The target is an RNase H type-1 domain-containing protein from Acidobacteriota: MKVPPENYLIAHTDGGARGNPGPAGYGVVIHDAQGGKVAALSQYLGKQTNNFAEYQALIGALEYAVEHGPKALKVVSDSELLVRQIKGIYKVKEPTLRDLHGRASQLINKLQWFEIEHVLRGHNREADELANTAMDKGSGRAPFRPPQAPQKSQTEFNGIVRGGKIELLSGHLPEGTAVEVRVKPAK

The starting design is a 65-residue minibinder: ERILSDAELEAMVKRLNFTENYKEALRGLRILLREGEVSESEYRQLYEYLRRKFARERRRRGGSQ

Structure prediction before any mutation:
């Protein structure tokens, strides 16, 4: 089954966690072959890894496709790890992920046609937004990040201790900015 | 930072299911770091372990690059 059918679904999937493990969620946006949006899925997953969340996104898309329309699905993911695992390039040996991989394989076998494609981060924005919303909502804090600082600017900077103070090696921070400092291991 | 033994590093390499090809193993390791599956500390230790492992295998096989 190499030729796509005339009709199929396209699912953009994204899963992630805030920490590894950490509060995790996924987002899926599904379109028909004419570009019409037919579904959007989103779920908080509890504390999980990024790879776990990516599998749950894939499974959500697969379950939708098995139950709807032409039973034909193309998945677009920004997780190269997931795509390589599903294509069989990387084997999955961790017990929990192995179970999820097996479930995905069973669902794929129920489809007339299946394809999975890797895209660069930033080319999967809608699904990423749904995943982030699920993670924020499930963590018990609405999209409230650090206290009174919901910026989209660069938030990590490198520094060096000099004279008992931390000097930024790059970037600039407004006077009075509260920071967390993480010590890098010695070389 | 916790220093992992060679036994622990080998177990991680096998669990992460890298190929026996050094370039593909390094690619896989970079993917794991980028996708948050290993810490920066774990990445550095695994990188050095893979480098040593590849060097040993090259010597055993009469080594050409």
């Amino acid at each position: 089954m190499k030729v796509p059918p005339e009709n199929y679904l396209i699912a953009h999937t994204d899963g992630g966690a805030r920490g590894n493990p950490g509060p995790a969620g996924y987002g899926v946006v599904i379109h028909d072959a004419q570009g019409g949006k037919v579904a959007a899925l989103s779920q908080y997953l509890g504390k999980q890894t990024n790879n776990f969340a990516e599998y749950q996104a894939l499974i959500g898309a697969l379950e939708y496709a098995v139950e709807h329309g032409p039973k034909a699905l193309k998945v677009v993911s920004d997780s190269e790890l997931l795509v390589r695992q599903i294509k069989g390039i990387y084997k999955v040996k961790e017990p929990t992920l192995r179970d999820l991989h097996g479930r995905a394989s069973q669902l794929i076998n129920k489809l007339q046609w299946f394809e999975i494609e890797h895209v660069l981060r930033g080319h999967n924005r809608e699904a990423d937004e749904l995943a982030n919303t699920a993670m924020d909502k499930g963590s018990g804090r609405a999209p409230f990040r650090p206290p009174q600082a919901p910026q989209k600017s660069q938030t990590e900077f490198n520094g060096i201790v000099r004279g008992g103070k931390i000097e930024l090696l790059s970037g600039h921070l407004p006077e009075g900015t509260a920071v967390e400092v993480r010590v890098k291991p010695a070389k | 930072e916790r220093i992992l033994s060679d036994a622990e590093l080998e177990a991680m390499v096998k669990r992460l299911n890298f190929t026996e090809n050094y370039k593909e193993a390094l690619r896989g390791l970079r993917i794991l770091l980028r996708e948050g599956e290993v810490s920066e500390s774990e990445y550095r230790q695994l990188y050095e372990y893979l480098r040593r492992k590849f060097a040993r295998e090259r010597r055993r096989r009469g080594g050409s690059q």

The site centres on the target's Leu81 and Tyr90, a hydrophobic patch with charged Glu80, Arg84, Lys91 and Lys93 nearby, along with polar Asn20, Asn50, Asn51 and Ser79. The binder's second helix lays Ile31 on this patch, forms salt bridges from Arg27 and Arg34 to target Glu80, and hydrogen bonds through Glu35 to target Ser79 and the adjoining backbone. None of these binders was made or assayed, so all structures and outcomes are computed rather than measured.

The first variant combines K14D and G28F and is predicted to bind better, becoming the running best. In the binder's first helix, Lys14 only grazes target Lys93, whereas Asp14 forms a salt bridge with it. In the second helix, Gly28 hardly reaches target Tyr90, whereas Phe28 rests against both Tyr90 and Leu81. Charge pairing and hydrophobic burial could each help, but their shares cannot be separated.

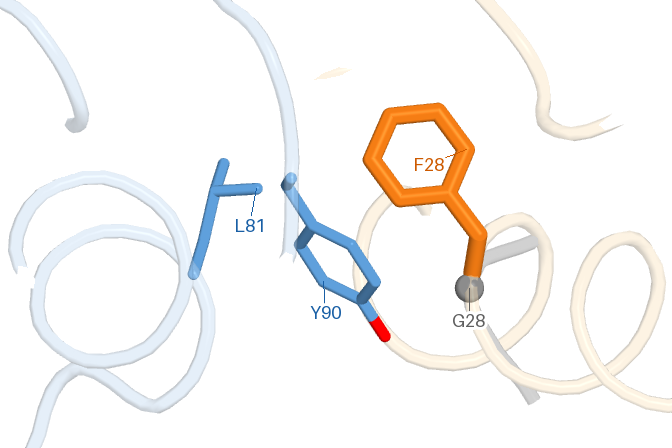
G28F beside target Leu81 and Tyr90, with the old side chain gray, the new one orange and target residues blue. Dashes in these pictures mark polar contacts in a single prediction; the text counts only contacts that most of the models share.

Adding T19P has a large positive predicted effect, and it is carried forward. Binder Thr19, in a loop, makes no lasting contact, while Pro19 sits against target Tyr90. Proline rings pack well on aromatic rings and also restrict the backbone, so the gain may reflect both a new contact and a steadier loop.

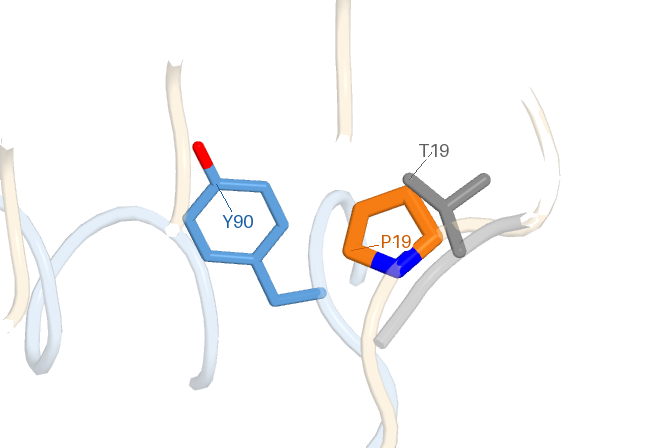
T19P beside target Tyr90, with the old binder laid onto the new pose.

Together, I31Y and E35W are predicted to weaken binding greatly. The binder adopts a different pose: Tyr31 meets target Gln43 and Leu45, and Trp35 meets target Gln56, Ile59, Leu100 and Arg103. The packing of Ile31 and the hydrogen bonds of Glu35 are gone, suggesting that the original site cannot accommodate one or both rings.

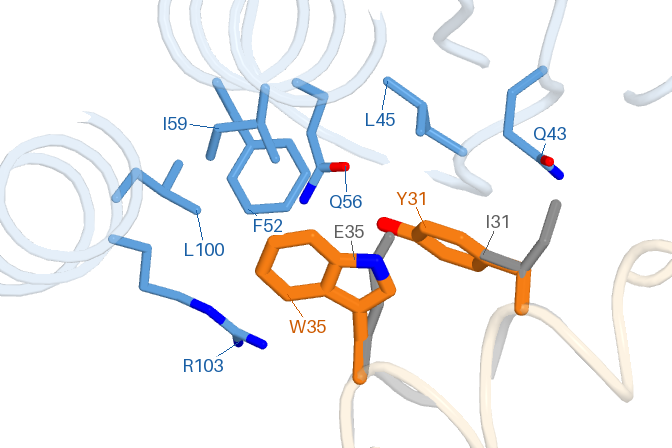
I31Y and E35W with target Gln43, Leu45, Gln56, Ile59, Leu100 and Arg103, the old binder laid onto the new pose.

The variant with R27Q and E35K is predicted to bind far worse than the running best. No reliable pose emerges, so only the old contacts can guide an explanation. Glutamine lacks the charge that binder Arg27 pairs with target Glu80. Lysine, unlike binder Glu35, cannot accept hydrogen bonds from the backbone NH groups of target Glu80 and Leu81.

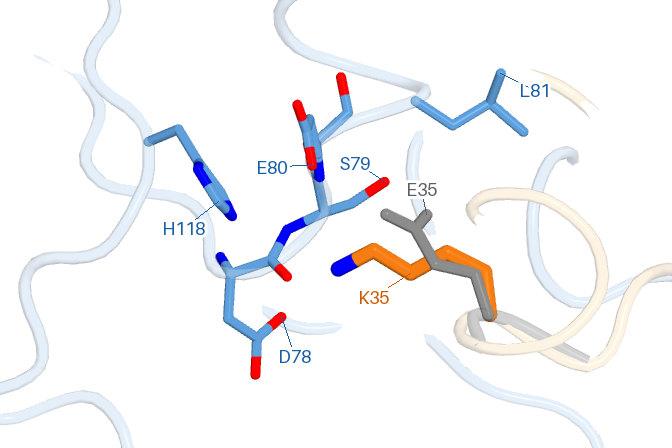
E35K laid onto the earlier pose, near target Asp78, Ser79, Glu80 and Leu81.

For R27E with E35V, the predicted effect is strongly negative, and the binder cannot be placed with confidence. In the old pose, binder Glu27 would face the like charge of target Glu80, and Val35 would offer no side-chain hydrogen bonds around target Ser79. Either could account for the loss.

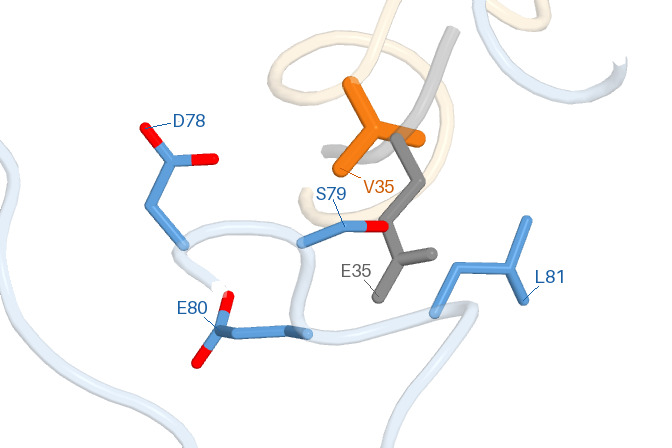
E35V with target Asp78, Ser79, Glu80 and Leu81.

The loop substitutions N17A, G36Y and E37L are predicted to strengthen binding, and all three join the running best. Binder Ala17 packs against target Lys91, where Asn17 hydrogen bonds to its backbone. Tyr36 gives up glycine's backbone hydrogen bonds to target Asn20 and Asn50, only brushing them and Arg121. Leu37 keeps a backbone hydrogen bond to target Asn20 and contact with Asn51, but loses glutamate's bonds to the Asn50 and Asn51 backbone. These contacts do not readily explain the gain.

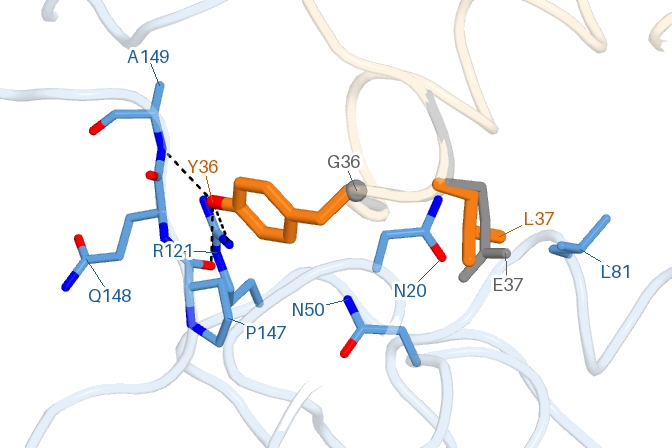
G36Y and E37L near target Asn20, Asn50, Leu81 and Arg121, with the old binder laid onto the new pose.

Pairing E35N with Y36G is predicted to weaken binding sharply, leaving no dependable pose. Glycine at binder position 36 is compatible with the site in earlier designs, so suspicion falls on Asn35. It is shorter than glutamate and neutral, and probably a poorer partner for target Ser79 and the neighbouring backbone.

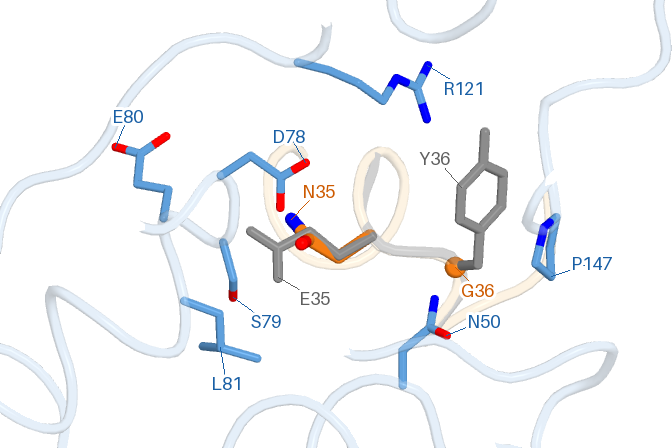
E35N and Y36G laid onto the earlier pose, near target Asn50, Ser79, Glu80, Leu81 and Arg121.

L37N alone has a large negative predicted effect. Binder Leu37 engages target Asn20 and Asn51, but Asn37 holds on to neither, and the pose shifts. Binder Asp14, Ala17 and Pro19 lose their respective target partners Lys93, Lys91 and Tyr90, and new backbone hydrogen bonds from binder Arg15 to target Lys93 and Glu94 apparently do not compensate. One substitution can thus disturb the far end of an interface.

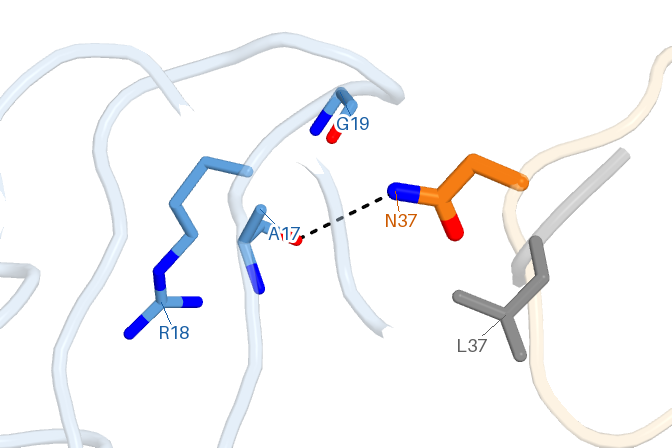
L37N near target Ala17, Arg18 and Gly19, with the old binder laid onto the new pose.

With F28W and R30D, the design is predicted to bind much worse, and its placement is uncertain. Tryptophan may be too bulky for the space binder Phe28 fills against target Leu81 and Tyr90. Binder Arg30 lies against target Arg162, despite their like charges, and forms a salt bridge with target Glu167, which aspartate would instead repel. Neither cause is isolated.

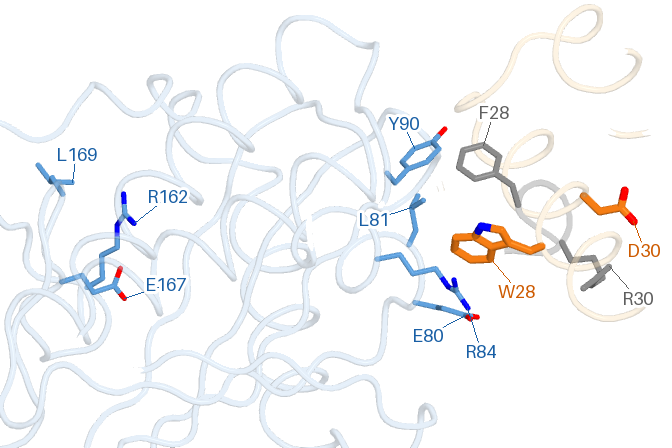
F28W and R30D with target Leu81, Tyr90, Arg162 and Glu167.

L37Q is predicted to weaken binding substantially. Binder Gln37 loses leucine's contacts with target Asn20 and Asn51, and the shifted pose again strips binder Asp14, Ala17 and Pro19 of their partners, while Arg15 and Leu16 find target Glu94 and Gln85. Both amides therefore fare poorly here. Polarity alone cannot be the reason, since glutamate holds this position in contact with the target in earlier designs.

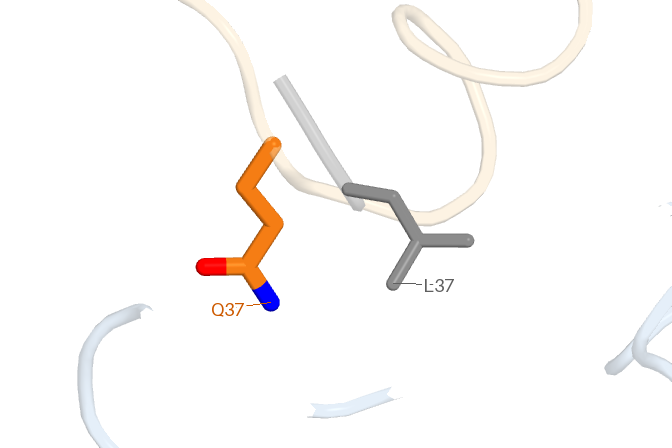
L37Q, with the old binder laid onto the new pose.

The combination of F28M, E35D and Y36G is predicted to bind far worse. Binder Met28 still touches target Tyr90 but lacks phenylalanine's contact with Leu81. Asp35 keeps only the backbone hydrogen bond to target Asn50, losing glutamate's hold on Ser79, Glu80 and Leu81. Gly36 regains a backbone bond to target Asn20, which seems too little to offset the losses at the centre.

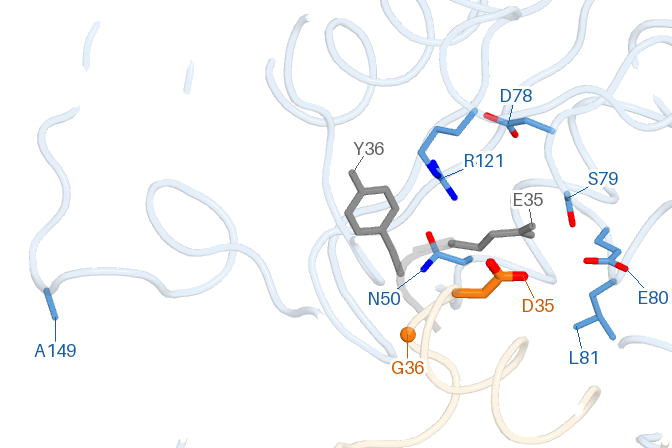
E35D and Y36G with target Asn50, Ser79, Glu80, Leu81 and Arg121.

When E35D and Y36G come with L37E, the predicted effect is negative, though less severe. This time binder Asp35 keeps the hydrogen bonds to target Ser79 and the Glu80 and Leu81 backbone. Gly36 and Glu37 make hydrogen bonds among target Asn20, Asn50 and Asn51, and binder Leu32 gains target Leu81, but binder Pro19 leaves target Tyr90. The shorter carboxylate can evidently reach the site, perhaps at the cost of fit elsewhere.

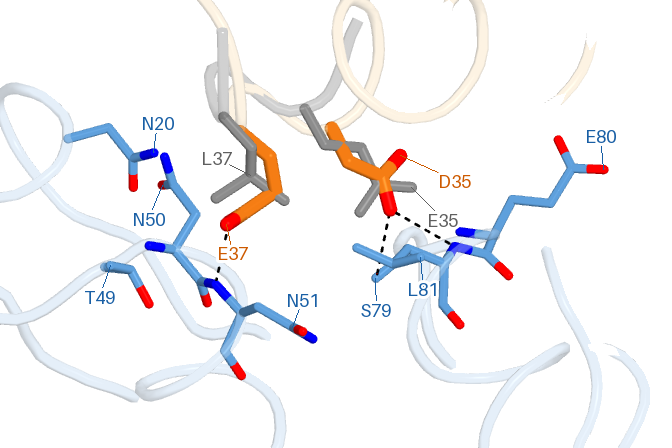
E35D and L37E with target Asn20, Asn50, Asn51, Ser79, Glu80 and Leu81.

R27A plus E35N is predicted to weaken binding greatly, and no trustworthy pose results. Alanine cannot reproduce the salt bridge from binder Arg27 to target Glu80, and asparagine removes the carboxylate beside target Ser79. Because these substitutions arrive together, the importance of Arg27 itself stays unresolved.

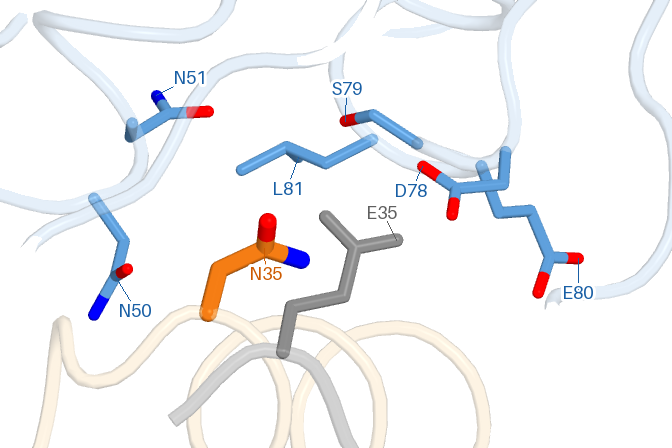
E35N with target Asn50, Asn51, Ser79, Glu80 and Leu81.

The variant carrying E35V and L37D is predicted to bind far worse, with no well-defined placement. Valine cannot replace the side-chain hydrogen bonds of binder Glu35, and aspartate puts a short, charged group where binder Leu37 rests on target Asn51. Both probably contribute.

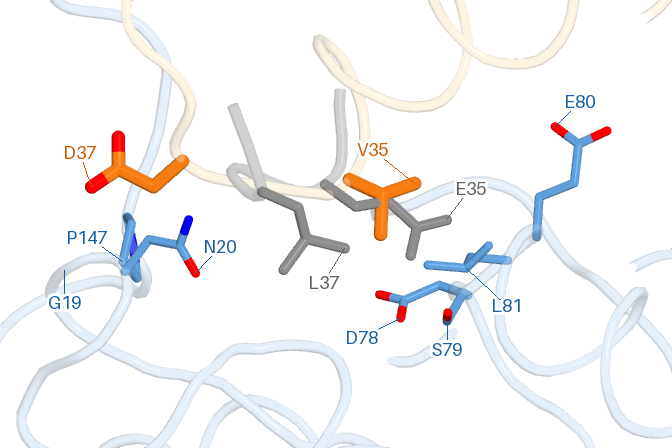
E35V and L37D laid onto the earlier pose, near target Asn20, Ser79, Glu80 and Leu81.

I31L with Y36L has a strongly negative predicted effect. Binder Leu31 touches target Glu80, Leu81 and Tyr90, as isoleucine does, and Leu36 remains as peripheral as tyrosine. However, binder Glu35 loses its hydrogen bonds to the target's Glu80 and Leu81 backbone and lies near the like charge of target Glu54. A change in side-chain shape may have displaced it, which is why unchanged neighbours deserve inspection too.

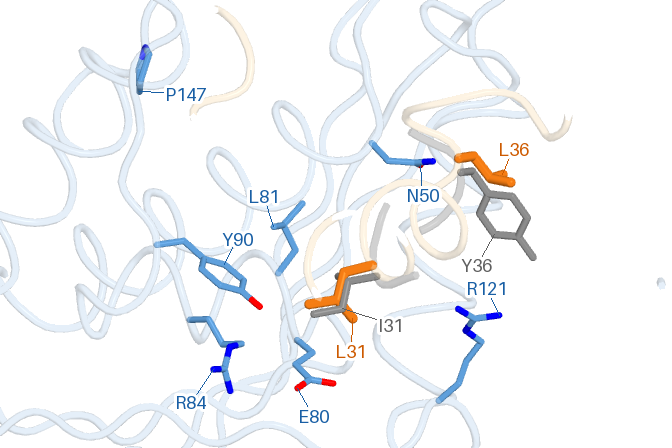
I31L and Y36L with target Asn50, Glu80, Leu81, Tyr90 and Arg121.

Introducing E35H, R44Q and E48V is predicted to weaken binding severely, and the pose is unresolved. Binder Arg44 and Glu48 lie in the third helix without persistent target contacts. The likeliest cause is therefore His35, a bulky, mostly neutral ring replacing the carboxylate next to target Ser79.

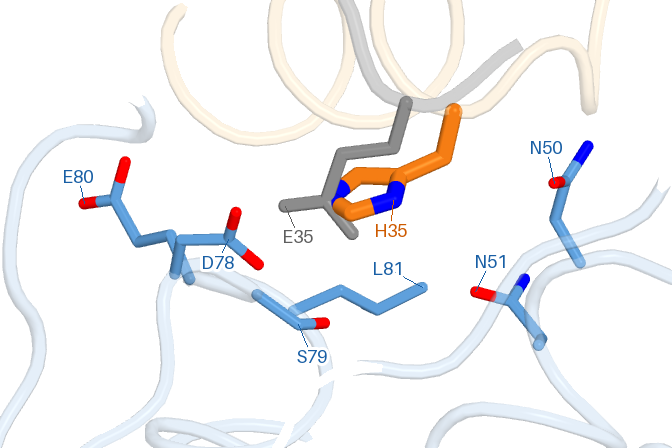
E35H with target Asn50, Asn51, Ser79, Glu80 and Leu81.

With I31F alone, the design is predicted to bind much worse and has no convincing pose. Binder Ile31 nestles among target Glu80, Leu81 and Tyr90. Phenylalanine is also hydrophobic, so the problem is probably size and shape, consistent with the variants containing tyrosine or leucine here.

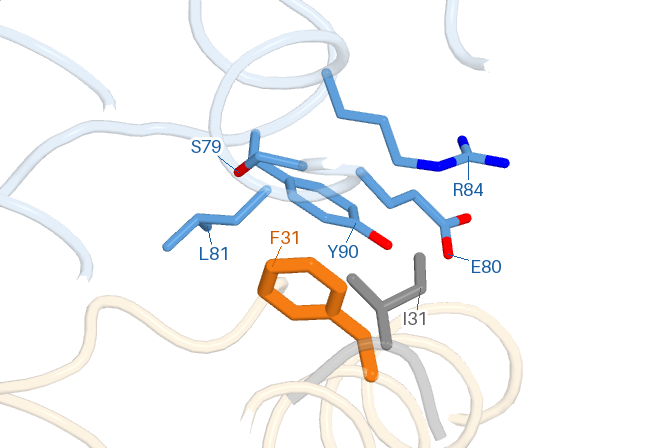
I31F with target Ser79, Glu80, Leu81, Arg84 and Tyr90.

E48D leaves predicted binding about the same, and the running best stays as it is. Neither glutamate nor aspartate at this position in the binder's third helix makes sustained contact with the target, and the charge is preserved.

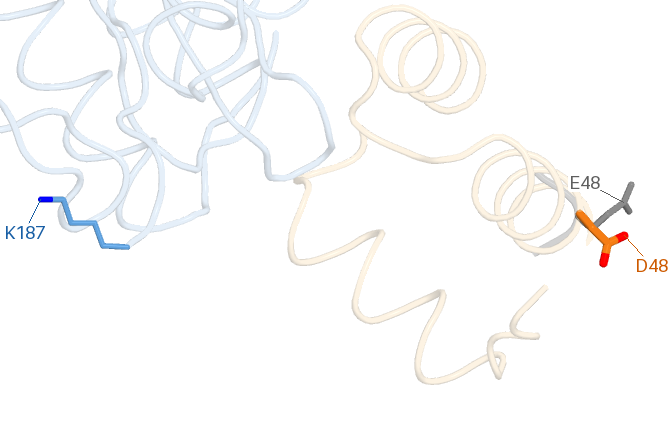
E48D with target Lys187.

The best design overall carries K14D, N17A, T19P, G28F, G36Y and E37L, and is predicted to bind far better than the start, with a confidently modelled interface: ERILSDAELEAMVDRLAFPENYKEALRFLRILLREYLVSESEYRQLYEYLRRKFARERRRRGGSQ

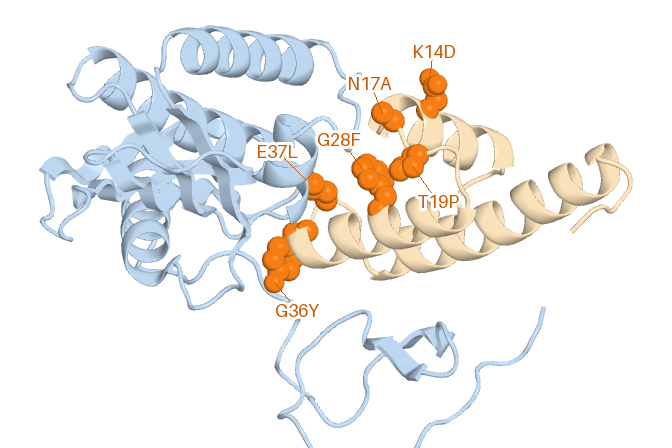
The whole final complex, with the target pale blue, the binder pale orange and side chains that differ from the start as orange spheres.

The predictions favor a binder that covers target Leu81 and Tyr90 with closely fitting hydrophobic side chains: isoleucine at 31, phenylalanine at 28 and proline at 19, the only substitution whose benefit is shown on its own. Beside these, they favor glutamate at binder position 35, accepting hydrogen bonds from target Ser79 and the Glu80 and Leu81 backbone. Every variant replacing it is predicted to bind worse, although each carries other substitutions too. At binder position 37, leucine maintains contact with target Asn20 and Asn51, as glutamate also can.

Around this core, the favored design pairs opposite charges: binder Asp14 with target Lys93, binder Arg27 with target Glu80, and binder Arg30 and Arg34 with target Glu167. Binder Ala17 and Leu33 add packing against target Lys91 and Leu169. The predictions argue against an aromatic ring at binder position 31, an amide at 37, and removing or shortening the acidic side chain at 35. Less certainly, because the evidence comes from combined substitutions, they also disfavor leucine at 31, tryptophan or methionine at 28, and losing the positive charge at 27 or 30.